The target was the SusE outer membrane protein domain-containing protein from Flavobacteriia.

Target sequence: MSKYNYTLFLLLFLIISCQEIINEENISNDTIQLLAPTNDAILATKQKISFNWEFLSGATNYQLQIATPNFAAANQIVLDTLIGGNDFAVDSLAAKSYEWRVKGFNSAFETAYTSNAFSVE

Starting nanobody, numbered sequentially along the chain: QVQLQESGGGLVQAGGSLRLSCAASGSFVELFVMGWYRQAPGKEREFVAGISRDGFTDYADSVKGRFTISRDNAKNTVYLQMNSLKPEDTAVYYCAVFPYVRLLGDLEPYLENGYWGQGTQVTVSS

Predicted complex (target, then binder):
Amino acid sequence: MSKYNYTLFLLLFLIISCQEIINEENISNDTIQLLAPTNDAILATKQKISFNWEFLSGATNYQLQIATPNFAAANQIVLDTLIGGNDFAVDSLAAKSYEWRVKGFNSAFETAYTSNAFSVE
Amino acid sequence: QVQLQESGGGLVQAGGSLRLSCAASGSFVELFVMGWYRQAPGKEREFVAGISRDGFTDYADSVKGRFTISRDNAKNTVYLQMNSLKPEDTAVYYCAVFPYVRLLGDLEPYLENGYWGQGTQVTVSS
Repeated sequence: MSKYNYTLFLLLFLIISCQEIINEENISNDTIQLLAPTNDAILATKQKISFNWEFLSGATNYQLQIATPNFAAANQIVLDTLIGGNDFAVDSLAAKSYEWRVKGFNSAFETAYTSNAFSVE
Repeated sequence: QVQLQESGGGLVQAGGSLRLSCAASGSFVELFVMGWYRQAPGKEREFVAGISRDGFTDYADSVKGRFTISRDNAKNTVYLQMNSLKPEDTAVYYCAVFPYVRLLGDLEPYLENGYWGQGTQVTVSS
């Protein structure tokens, strides 16, 4: 059996694997629509905070991040989580300025982050 | 299924350096927070360093300025560069990856949600 037959079988195996990735919906130009907290929202201390965004067709998961005071000047990432749904809640946050952001993913593509600022007082 | 493979442990003299590596595989692991924990004999497992996909880092106070965490997102591999090693750094070092990290004041993830490697021994002789 020639060494070229082994190489051909390897190439066929790789081609089959790549075809499944190519069939994912290309969401890279889509935008996540954030719902709550709205941009520049002011929230009370010692209360539950719910983060919500619209479902994006073609996304299988989302990444939610929270930073203080914001991602550009962050001295702390408060939360970084991968979520299968389109909402998440935290018990409470300390009185500070925050930024939250979400991007959507599937096995092949991802969106940009979409961000809102909020504060807790 | 998530798999972690650690490497780079060993025996080194005080003041020396080691570099640990941990390669992760599995669905969506490229999105996970990655980190290093350690456990000395008879002690609780403790946080060493963590890094998000976007490159935000955190360190235990005992290793700040001596250890550097980094990651290669294309290889899903996290590294721990350990410099100026001390005998008290002797421990089994565990790689861990977390699909979520809830922090209300720090980056320390909750242990029950993570995937863990088998550990690699680091021994620092005086």

All structures were computed rather than measured, and each change in binding reflects how a structure prediction model rated that variant's interface.

## Round 1: V101P

V101P in CDR3 made the nanobody far less likely to bind, by the model. Binder Val101 had formed a backbone hydrogen bond with the backbone of target Asp80, and the variant could not be placed reliably. Proline lacks an amide hydrogen and restricts the chain, so it probably disrupted pairing with this target strand.

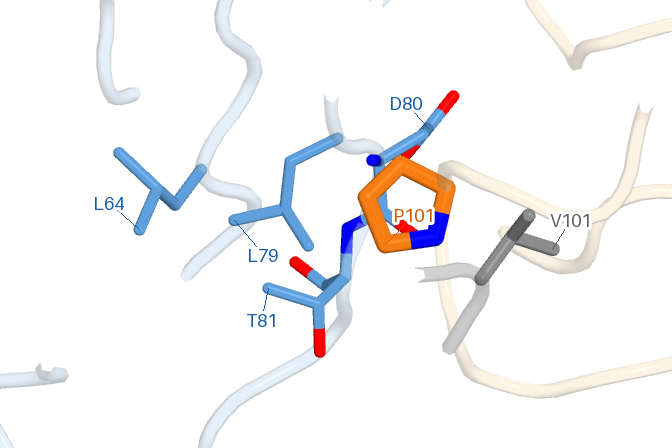
V101P overlaid on the earlier pose, with the old side chain gray, the new one orange, and target Leu64, Leu79, Asp80 and Thr81 blue. Dashes in these pictures mark polar contacts in a single prediction; the text goes by what most predictions agree on, which may be fewer bonds.

## Round 2: D54T

The model judged D54T, in CDR2, far less likely to bind. Binder Asp54 had made a salt bridge with target Arg101 and hydrogen bonds to target Gln65 and Tyr113. Threonine gave no dependable pose, suggesting that these interactions outweighed any repulsion from nearby target Asp80.

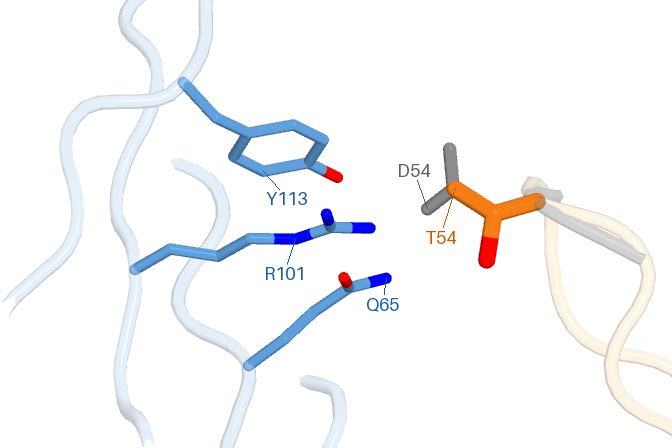
D54T overlaid on the earlier pose, with target Gln65, Arg101 and Tyr113.

## Round 3: R102D

With R102D in CDR3, predicted binding became less likely, and the starting design remained the current lead. Binder Arg102 had rested against target Leu79, while the variant's placement was uncertain. A short, charged aspartate may be a poor substitute for arginine's long aliphatic stem beside a leucine.

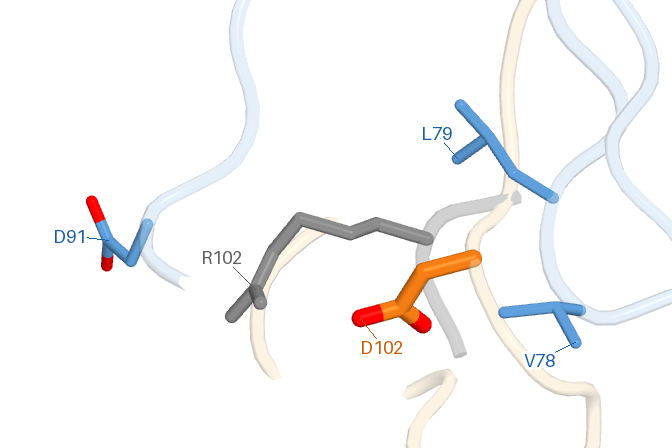
R102D with target Val78, Leu79 and Asp91.

## Round 4: R53S/L103N

R53S/L103N was more likely to bind, by the model, and became the current lead. In CDR2, Arg53 had formed a salt bridge with target Glu110 but sat near the like charge of target Lys103. Ser53 instead hydrogen-bonded to target Gln63.

In CDR3, Asn103 kept leucine's backbone pairing with target Val78 and added a hydrogen bond and packing with target Gln76. Elsewhere, binder Phe28 reached target Ser107, and binder Leu104 gained a backbone bond with target Ile77. Charge relief and extra hydrogen bonding may both have helped, but neither mutation was tested alone.

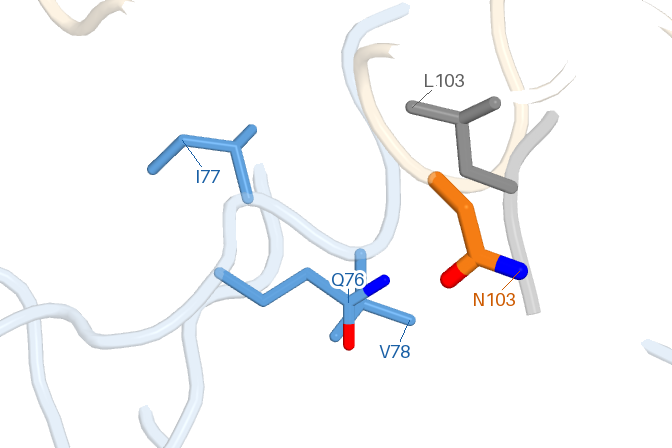
L103N with target Gln76, Ile77 and Val78.

## Round 5: F28N

F28N in CDR1 left the design far less likely to bind in the prediction. In the current lead, binder Phe28 lay across target Phe105, Asn106 and Ser107. No convincing complex emerged with asparagine, which probably could not replace the ring's broad packing surface.

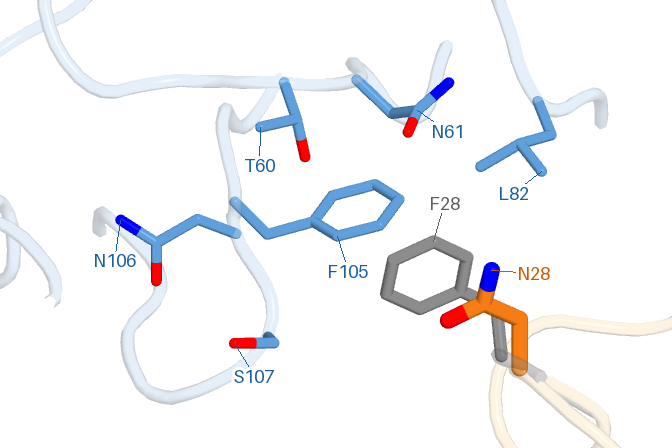
F28N with target residues including Phe105, Asn106 and Ser107.

## Round 6: F56N/N103K

The model rated F56N/N103K far less likely to bind. Phe56 in CDR2 had nestled against target Phe71, Ala74 and Ile77, while binder Asn103 had bonded to target Gln76 and Val78. The variant had no settled position. Lost hydrophobic packing, a lost bond to Gln76, or both could have been responsible.

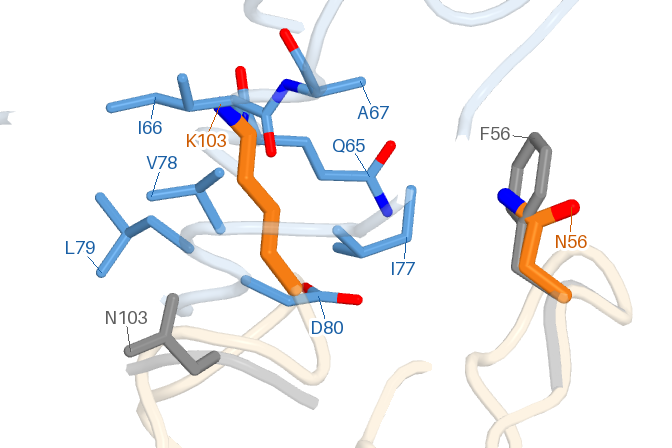
F56N/N103K overlaid on the earlier pose, with target residues including Gln65, Ile77 and Val78.

## Round 7: D54S/F56W

For the CDR2 pair D54S/F56W, computed binding was far less likely, with no trustworthy pose. Serine removed the charge that had paired with target Arg101, and tryptophan may have been too bulky for the patch at target Phe71, Ala74 and Ile77. The first explanation agreed with round 2, but the effects could not be separated.

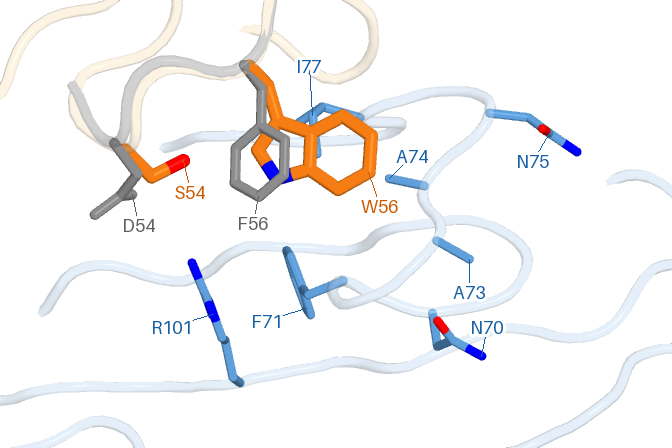
D54S/F56W overlaid on the earlier pose, with target residues including Phe71, Ala74, Ile77 and Arg101.

## Round 8: F32S

F32S in CDR1 was far less likely to bind, according to the model. Binder Phe32 had leaned on target Leu82, and the variant's contacts could not be established. The aromatic ring probably supplied a fit against that leucine that serine could not reproduce.

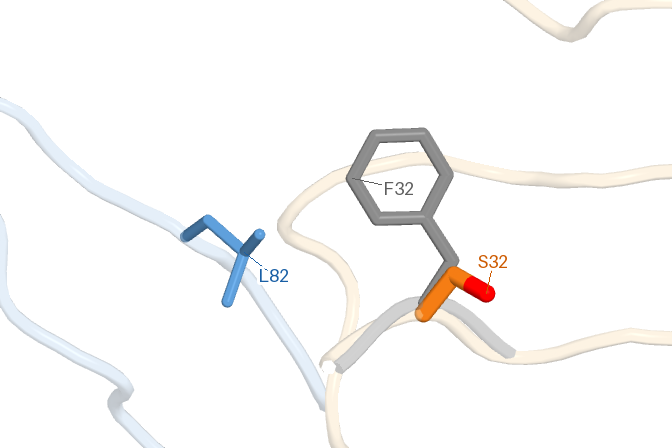
F32S overlaid on the earlier pose, with target Leu82.

## Round 9: V33T

Predicted binding became far less likely with V33T in CDR1. Binder Val33 had touched target Asp80, and the variant was not placed with confidence. Threonine is similar in size and might even hydrogen-bond to aspartate, so this contact did not explain so large a loss.

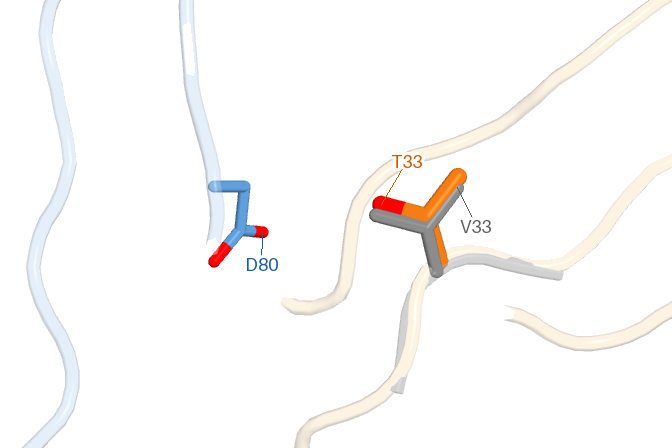
V33T with target Asp80.

## Round 10: F28I/S53A

F28I/S53A came out of the model far less likely to bind, without a reliable complex. Isoleucine replaced the ring that had covered target Phe105, Asn106 and Ser107, and alanine removed the hydroxyl of binder Ser53, which had bonded to target Gln63. Either loss could have mattered.

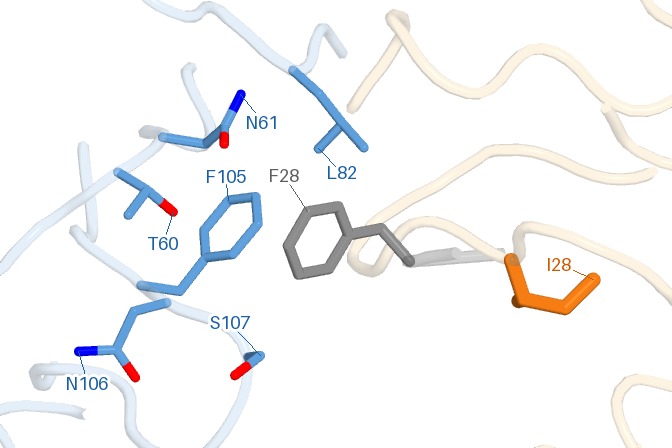
F28I overlaid on the earlier pose, with target residues including Phe105, Asn106 and Ser107.

## Round 11: L31S/F56H

By the model, L31S/F56H was far less likely to bind than the current lead. Leu31 in CDR1 had contacted target Leu82 and Phe105, with its backbone bonded to target Gln63, while binder Phe56 had covered target Phe71, Ala74 and Ile77. The new pose was uncertain. Both replacements were more polar and may have weakened hydrophobic packing.

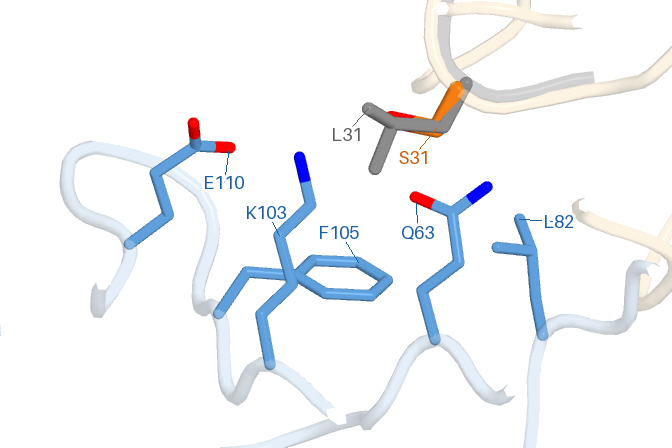
L31S overlaid on the earlier pose, with target residues including Gln63, Leu82 and Phe105.

## Round 12: F98A

F98A in CDR3 made modelled binding far less likely and yielded no clear pose. Binder Phe98 had no consistent contact with the target, so the interface offered no direct explanation. Its ring may have supported the shape of the binding loops.

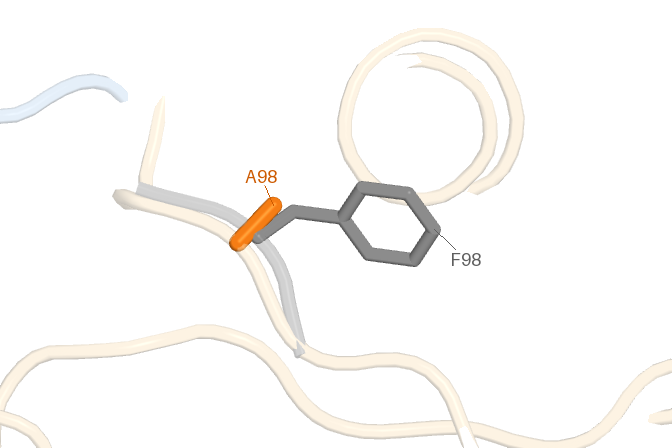
F98A overlaid on the earlier pose, with no target residue close enough to draw.

## Round 13: L31F

The model found L31F, in CDR1, far more likely to bind, and it became the current lead. Binder Phe31 preserved the backbone bond to target Gln63 and the packing against target Leu82 and Phe105, and also reached target Lys103 and Glu110. The larger, flat ring probably covered this surface more fully, including the aliphatic parts of those charged side chains.

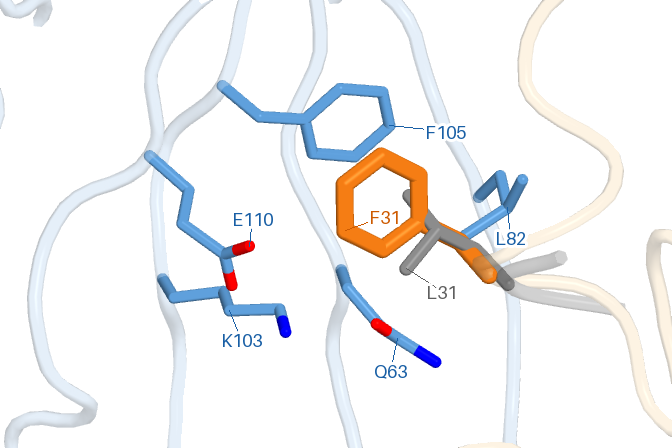
L31F with target Gln63, Leu82, Lys103, Phe105 and Glu110.

## Round 14: Y100S

Y100S in CDR3 was more likely to bind in the prediction and was carried forward. Binder Tyr100 had lain against target Leu79, Thr81 and Phe88. Ser100 retained only the Thr81 contact but added a hydrogen bond to it. A small, well-placed hydroxyl apparently suited this strand better than wider aromatic contact.

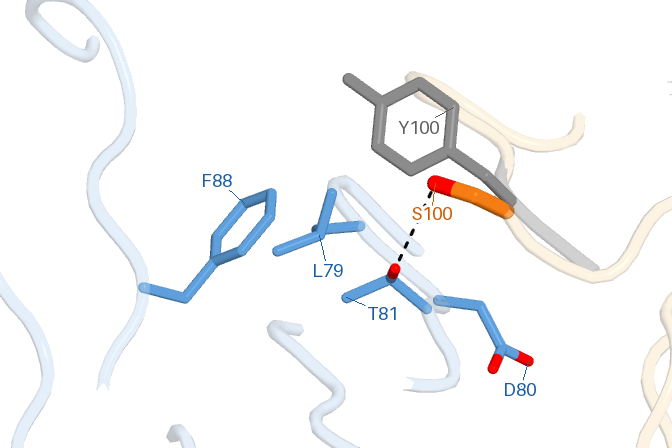
Y100S with target Leu79, Asp80, Thr81 and Phe88.

## Round 15: F32L

With F32L in CDR1, the design was far less likely to bind, by the model. Binder Phe32 had still contacted target Leu82, and leucine gave no secure placement. Together with F32S, this suggested that the position needed the ring's size or shape, beyond hydrophobicity alone.

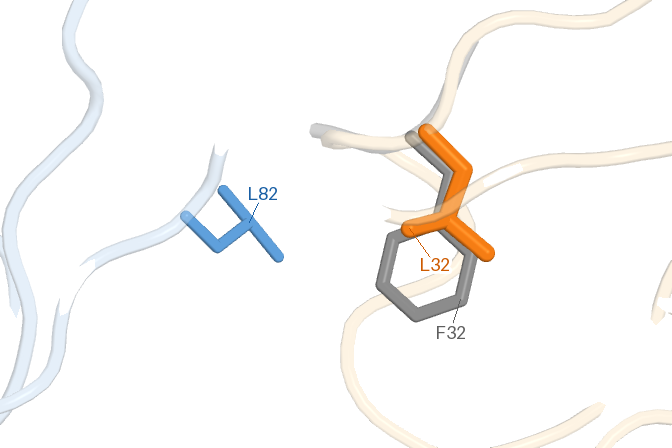
F32L with target Leu82.

## Round 16: F56E

Computed binding was far less likely after F56E in CDR2, and the pose was unresolved. Binder Phe56 had faced target Phe71, Ala74 and Ile77. Burying a carboxylate against this nonpolar patch would probably be costly, besides giving up the ring's packing.

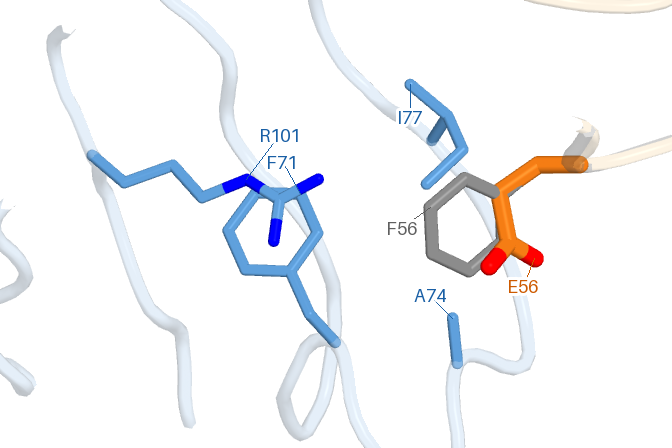
F56E overlaid on the earlier pose, with target Phe71, Ala74, Ile77 and Arg101.

## Round 17: F56M/N103L

F56M/N103L was less likely to bind, by the model, and the current lead stood. Binder Met56 still touched target Phe71 and Ile77 but lost Ala74. Binder Leu103 kept the backbone pairing with target Val78 but lost the hydrogen bond to target Gln76. Either loss could have contributed.

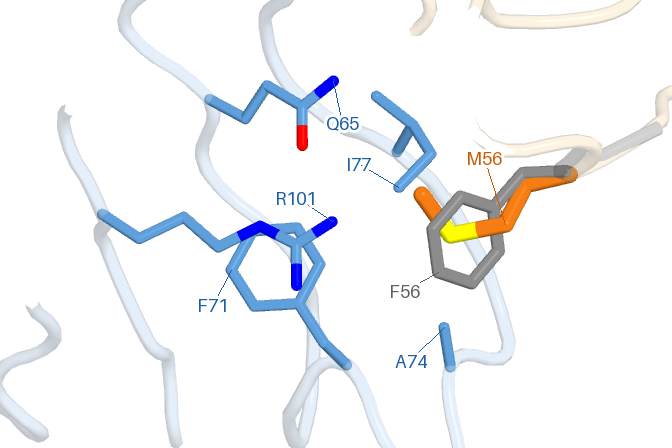
F56M with target Gln65, Phe71, Ala74, Ile77 and Arg101.

## The final design

The best design carried L31F/R53S/Y100S/L103N. By the model, it was far more likely to bind than the starting nanobody, and its interface was predicted with confidence.

Final sequence: QVQLQESGGGLVQAGGSLRLSCAASGSFVEFFVMGWYRQAPGKEREFVAGISSDGFTDYADSVKGRFTISRDNAKNTVYLQMNSLKPEDTAVYYCAVFPSVRNLGDLEPYLENGYWGQGTQVTVSS

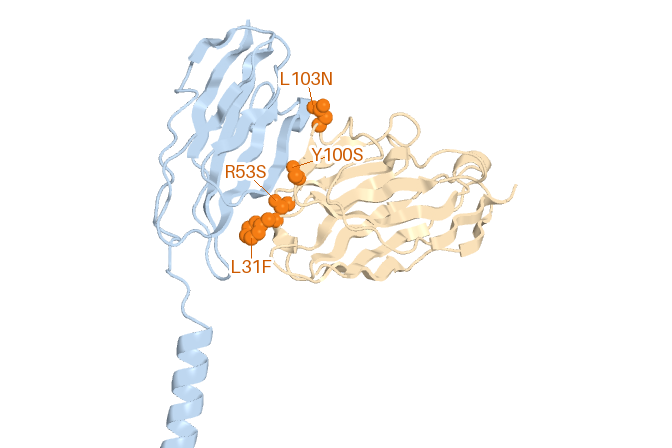
The whole final complex, with the target pale blue, the binder pale orange and the side chains that differ from the start as orange spheres.

## What this target wants from a binder

The predictions favored a CDR3 running along the target's strand, with binder Pro99, Val101, Asn103 and Leu104 pairing backbone to backbone with target Leu82, Asp80, Val78 and Ile77, respectively. Small polar side chains suited this stretch where they found partners: binder Ser100 with target Thr81, and binder Asn103 with target Gln76.

Around it, the model preferred phenylalanine at binder positions 28 and 31 near target Phe105, at 32 against target Leu82, and at 56 on target Phe71, Ala74 and Ile77. It also favored an acidic binder Asp54 facing target Arg101, Gln65 and Tyr113. Binder Ser53 offered a neutral partner for target Gln63, although its benefit was seen only alongside Asn103.

On the binder, the predictions argued against proline at 101, negative charge at 56 or 102, removing the charge at 54, and replacing the contacting phenylalanines. They also favored keeping Val33 and Phe98, whose importance was not evident from their contacts.